# A helical minibinder against a Francisella virulence factor

The starting design was a 94-residue minibinder that rested its third and fourth helices against a virulence factor from Francisella tularensis.

Target sequence: GSHMETKGVYLPKYSAELPPTDPSQVRVYNLQYQSDTQGNIGQVRTSTHVSNEKDFQKLCDKNLKEAIKLAAQHGAHEIKYICLYPEGQINELSSVQLRGYAFRD

Starting binder: LNLTPEQRAWAEKKLKKLVKRLKKKVDPKLHKYVDEMADAVMASAEVFDLAKRFKKVKKKFEKDFGKSGDKKKQKQFDRIIGSMINLFYRIEDN

A model of the two together, with the target as the first chain:
């Protein structure tokens, strides 16, 4: 069977640490039409590696769950994100990546 | 985007290929938006600037087809946007 491994990093915009928030209360938006940068505290980048999963959305959802957790750990109330197909053949999904921007009210 | 001439040539080649592929997949009435979005990719300094430009293209789409109009065209429009943002990040990461 397959095993999905998700790795993530947080890239802070500022050096100050912020109190964590509750991941279940983080507001989630797709980046597509989101131009407002006020309140940005950093970026989240995740990658999910699998050997036999072909559902891009399922892999994207796995990335998003980890990205929300990381954003909340660093004080975010909101994340704006997009998932990226791997370079090369889409039918061999070695990894799916996510780019996220964390925001605090 | 802050690109060297070599990086810009590479990016324009990748963008041209994406535009051709998208135009084969979507309704011909959407081809003008593919072109506008491609121009926005090359003109944008960062993803939030790109998102602002895409919002303007979406407003044109809504004027042309209505906010709750043709659901198939709405799905295709969103697919174009997603593909363009994906390429933007590949170019930025180069």

On helix 3, V47 and F48 lay against the target's L31 and Y101, with F48 also reaching target S35, T37 and F103. Both helices met the target loop around Y33. Helix 4 continued across the target's strands, where binder Y89 covered target L84, R99 and Y101, and binder D93 formed a salt bridge with that arginine.

All structures and binding effects described here were computed, and none has been checked by experiment. Each trial made substitutions in the binder and was compared with the baseline, the best design up to that point.

## The target's Y33 loop

Trial 1 combined K58R and I81V. Both original residues touched target Y33, and I81 also touched target Q32. The variant scored level with the baseline, which was retained. R58 added a hydrogen bond to Q32, but V81 no longer reached Y33, and the pose shifted away from other loop contacts. Gains and losses may have cancelled.

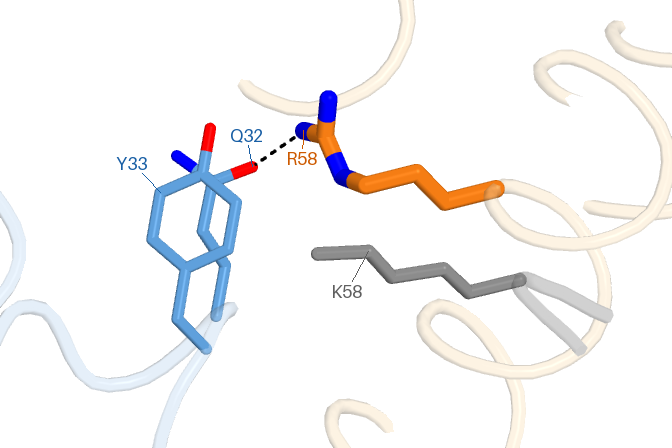
K58R beside target Q32 and Y33, with the old side chain gray, the new one orange and target residues blue. The close-ups each come from a single predicted structure, whose polar contacts are dashed; a bond that most other predictions lack is treated as absent in the text.

Trial 2 paired F54Y with K58N. F54 had only grazed target Q32 and Y33, while K58 lay against Y33. Predicted affinity was far lower. The variant had no reliable pose, so its contacts could not show whether the added hydroxyl or the shorter side chain was responsible.

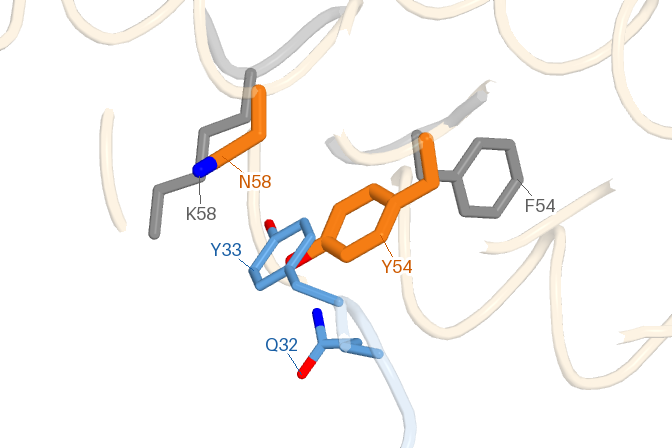
F54Y and K58N laid onto the earlier design's pose, near target Q32 and Y33.

## Helix 4 and the rim of the site

Trial 3 introduced N86Q and R90Y. N86 had rested on target L84 and hydrogen-bonded to the backbone of target Y85, while R90 only brushed target residues 85 to 87. This pair scored above the baseline and replaced it. Q86 kept both interactions, and Y90 reached target I90 and N91. Either the longer amide or the new ring could have helped.

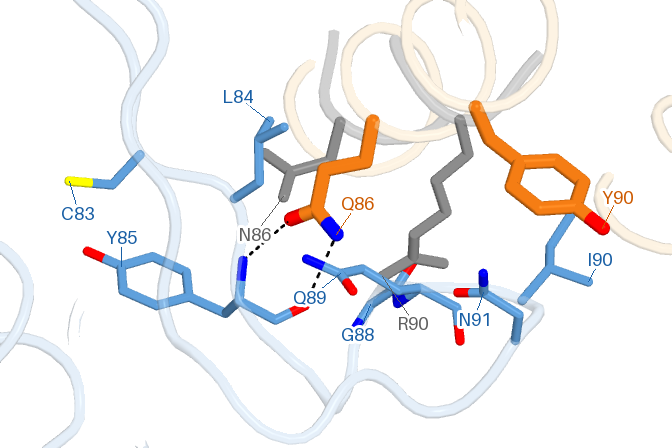
N86Q and R90Y near target L84, Y85, I90 and N91.

Trial 4 tested K52R with D78G. K52 touched target S35, and D78 now made only glancing contact with target Q32 and Y33. The result scored far below the baseline. Neither new residue held a steady contact, and binder A51 and F54 lost their hold on the loop. Glycine's flexibility may have loosened helix 4, though its effect was not isolated.

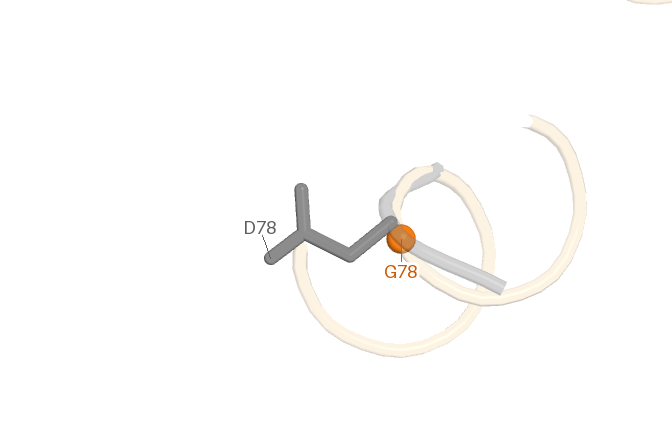
D78G, with the old binder laid onto the new pose and no target residue near enough to draw.

In trial 5, K52L altered the residue against target S35, while Q86N shortened the one against target L84 and the Y85 backbone. Predicted affinity was lower. L52 still touched S35, but N86 lacked the backbone hydrogen bond. Asparagine had made that bond in the starting design, so glutamine's extra length perhaps just made it easier to maintain.

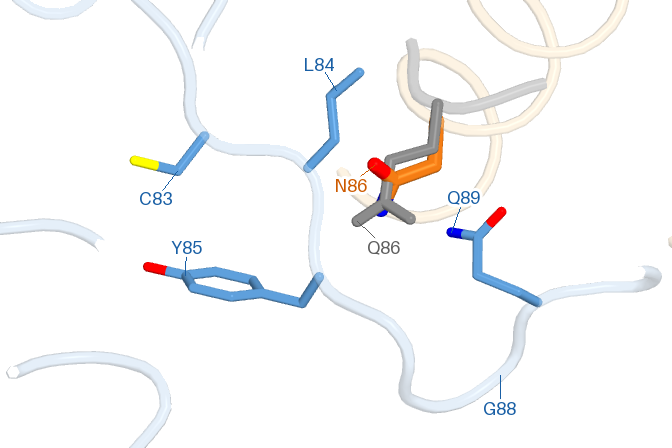
Q86N beside target C83, L84 and Y85.

## Between the loop and the strands

Trial 6 made one substitution, A51M, where alanine touched target Y33 and Q34. Predicted affinity was higher, and this became the baseline. Methionine spread along target L31 through Q34. Its long, flexible, nonpolar side chain probably filled space that alanine had left empty.

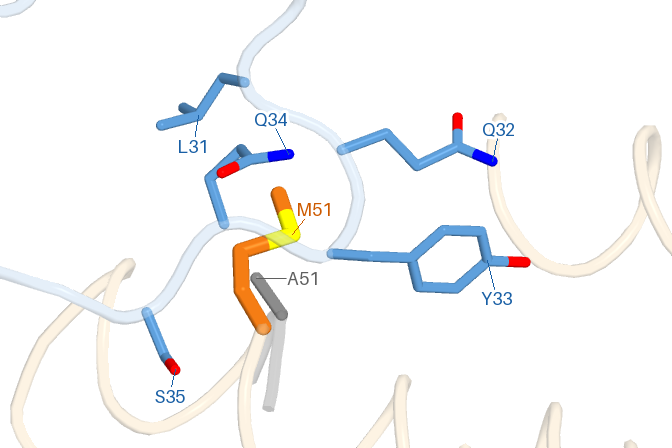
A51M along target L31 through S35.

Trial 7 combined Y89F and Y90R. Y89 lay on target L84, R99 and Y101 and hydrogen-bonded to the last, whereas Y90 no longer had a steady partner. The variant scored below the baseline. F89 added contacts with target L31 and I82 but could not make the hydrogen bond, and R90 found no lasting contact. Binder M51 also slipped off target L31 and Y33. The missing hydroxyl was one plausible cause.

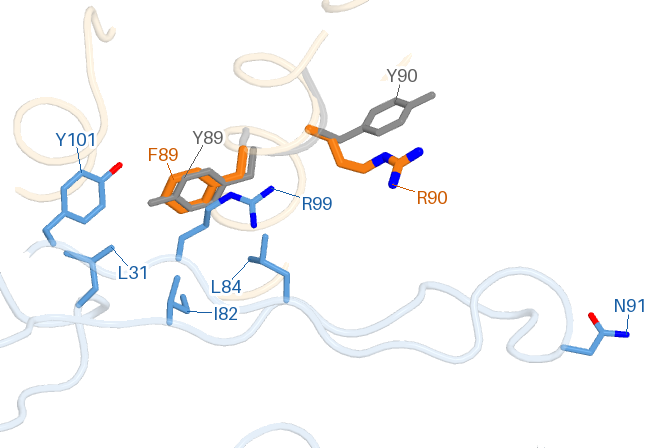
Y89F and Y90R with target L84, N91, R99 and Y101.

Trial 8 coupled Y90R, at that same unengaged position, with I81A, where isoleucine touched target Q32 and Y33. It scored above the baseline and was carried forward. A81 kept both contacts, and R90 formed a salt bridge with target E87. Binder F77 now met target Y33, and binder K55 hydrogen-bonded to target S35. The smaller residue may have let the helices settle around the loop, although the salt bridge could also have contributed.

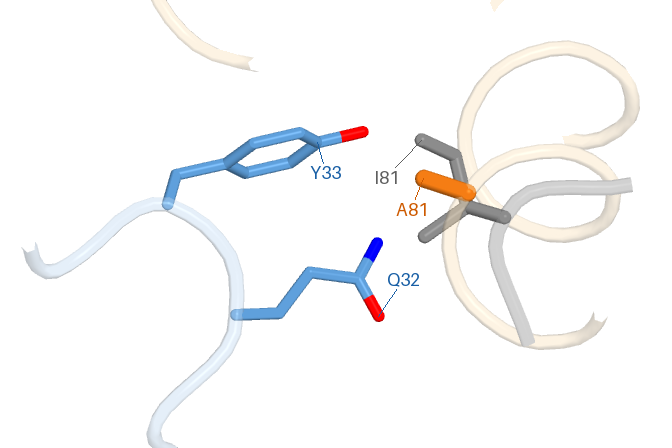
I81A beside target Q32 and Y33.

Trial 9 brought together A81Q and Y89L. A81 sat against target Q32 and Y33, while Y89 touched target L84 and R99 and bonded to Y101. Predicted affinity was lower. Q81 touched only Q32, L89 lost the hydrogen bond, and binder V47 and F48 came away from target L31. A larger polar residue at 81 may have disturbed the fit, but the two effects were entangled.

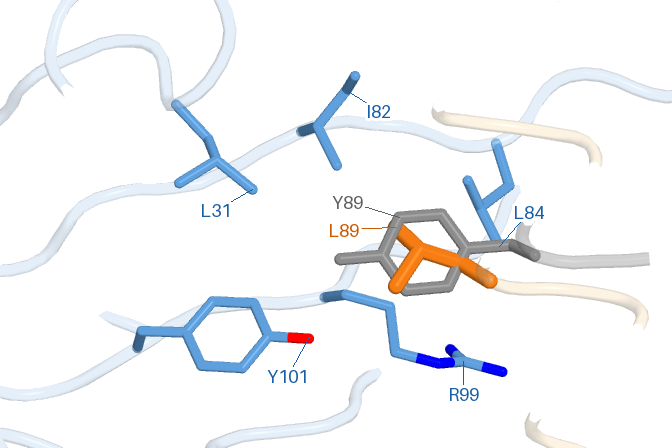
Y89L among target L31, I82, L84, R99 and Y101.

## Polar contacts and side-chain shape

Trial 10 tested K55Q and Q86E. K55 touched target Y33 and hydrogen-bonded to S35, and Q86 bonded to the backbone of target C83 and Y85. The pair scored below the baseline. Q55 kept its contacts and added a bond to the Y33 backbone, whereas E86 retained only its contact with target L84. Glutamate cannot donate hydrogen bonds to backbone carbonyls as glutamine can, making it the likelier cause.

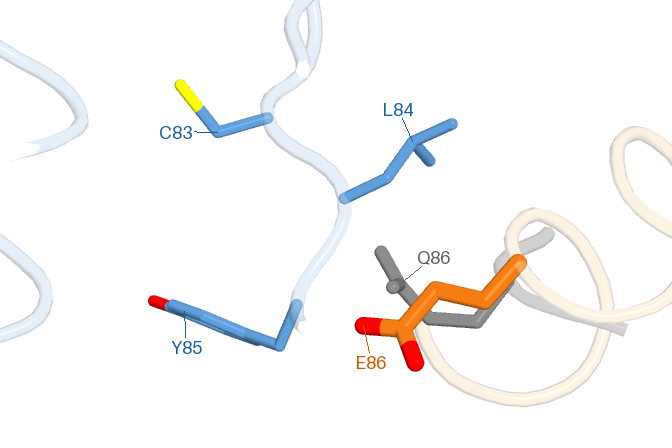
Q86E next to target C83, L84 and Y85.

In trial 11, M51V replaced the methionine that spanned target Q32 through S35. Predicted affinity was lower with valine. It touched only Y33 and S35, presumably being too short to follow the loop.

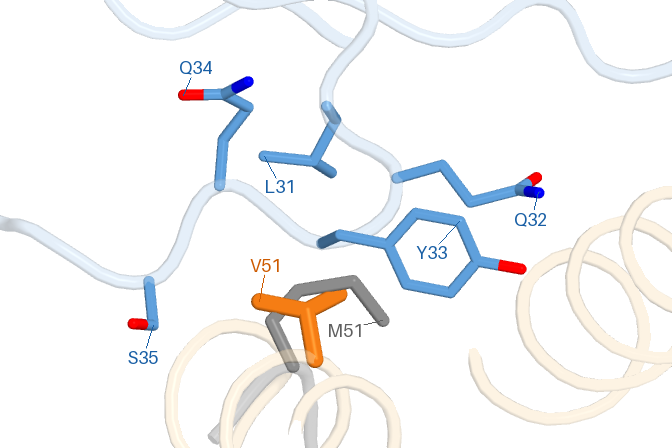
M51V beside target L31 through S35.

Trial 12 made I85Q, where the binder's isoleucine lay between target Q32 and I82. This scored below the baseline. Glutamine kept only the I82 contact, and binder V47 left target L31. A polar amide was probably a poor substitute beside the target's hydrocarbon side chain.

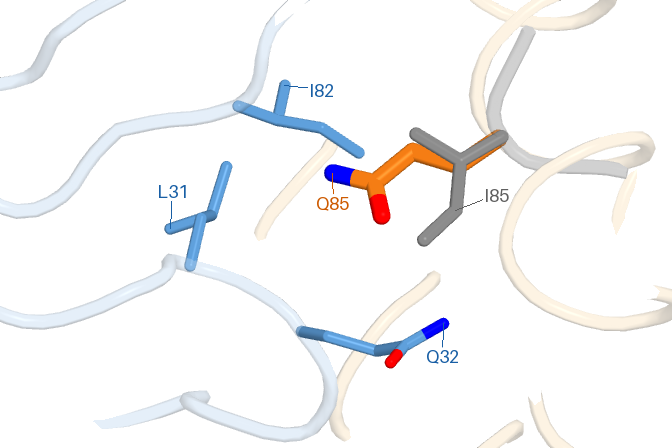
I85Q near target L31, Q32 and I82.

Trial 13 repeated I85Q at that site and added G82Y, replacing a glycine that scarcely reached target Q32. Predicted affinity was again lower than the baseline's. The new tyrosine lay on target I82 and Y85 and bonded to the C83 backbone, while Q85 still missed target Q32. The extra contacts apparently did not make up for losing isoleucine.

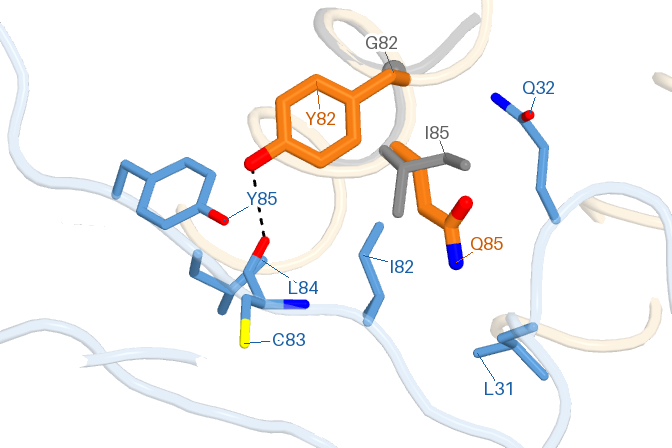
G82Y and I85Q with target Q32, I82, C83 and Y85.

Trial 14 placed M51Q at the position covering target Q32 through S35. The variant scored below the baseline. Glutamine preserved all those contacts and even bonded to the backbone of target L31, so the contacts alone did not explain the result. Stripping water from an amide may have cost more than the bond returned.

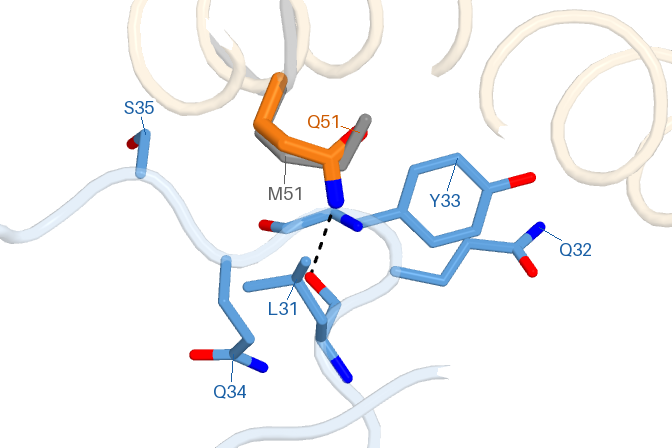
M51Q along target L31 through S35.

## The surface around target Y101

Trial 15 combined D49E with Y89L. D49 had no steady target partner, while Y89 touched target L84 and R99 and bonded to Y101. Predicted affinity was essentially unchanged, and the baseline stayed. E49 remained unengaged and L89 touched only R99, but binder D93 gained a salt bridge with target R45, perhaps compensating. The tyrosine's hydrogen bond thus seemed dispensable here, which pointed toward A81Q as the liability in trial 9.

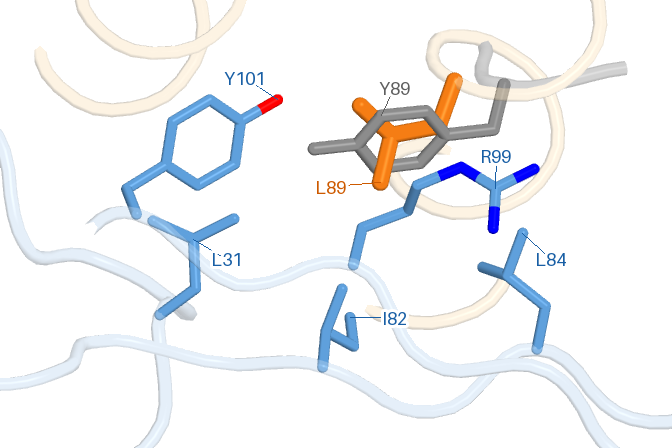
Y89L with target L84, R99 and Y101.

Trial 16 introduced F48E and R90E. F48 had contacted target L31, S35, T37, Y101 and F103, and R90 had paired with target E87. The variant scored far below the baseline. No dependable pose emerged. One substitution put charge into a largely nonpolar patch and the other set acid against acid, so either could have been disruptive.

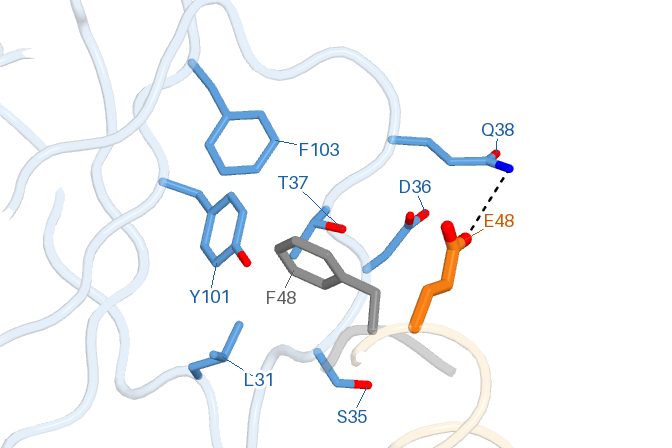
F48E among target L31, S35, T37, Y101 and F103.

## What the target wants from a binder

The best design came from trial 8 and scored far above the start, with a confidently modelled interface. It carried A51M, I81A and N86Q, with position 90 restored to arginine.

Final binder: LNLTPEQRAWAEKKLKKLVKRLKKKVDPKLHKYVDEMADAVMASAEVFDLMKRFKKVKKKFEKDFGKSGDKKKQKQFDRIAGSMIQLFYRIEDN

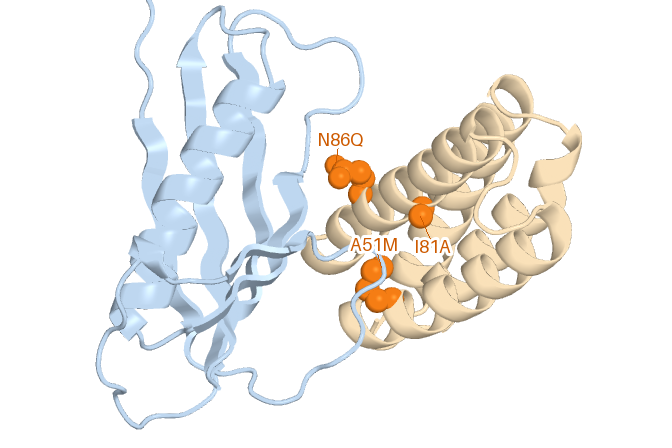
The final complex, with the target pale blue, the binder pale orange and side chains differing from the start as orange spheres.

The predictions favored nonpolar coverage of the target's loop and neighboring strands. Single substitutions gave the clearest evidence: binder position 51 preferred long, nonpolar methionine to alanine, valine or glutamine, and position 85 preferred isoleucine to glutamine.

Paired substitutions suggested, less firmly, keeping aromatic F48 over target Y101 and F103, a small residue at 81 beside target Y33, a glutamine at 86 to bond with the target backbone, and arginine at 90 facing target E87. Tyrosine suited position 89, although leucine was tolerated in one pairing.

The predictions argued against polar replacements at 51 and 85 and, tentatively, against acids at 48, 86 or 90, glycine at 78, and the combination of F54Y with K58N. An added hydrogen bond did not by itself ensure higher predicted affinity.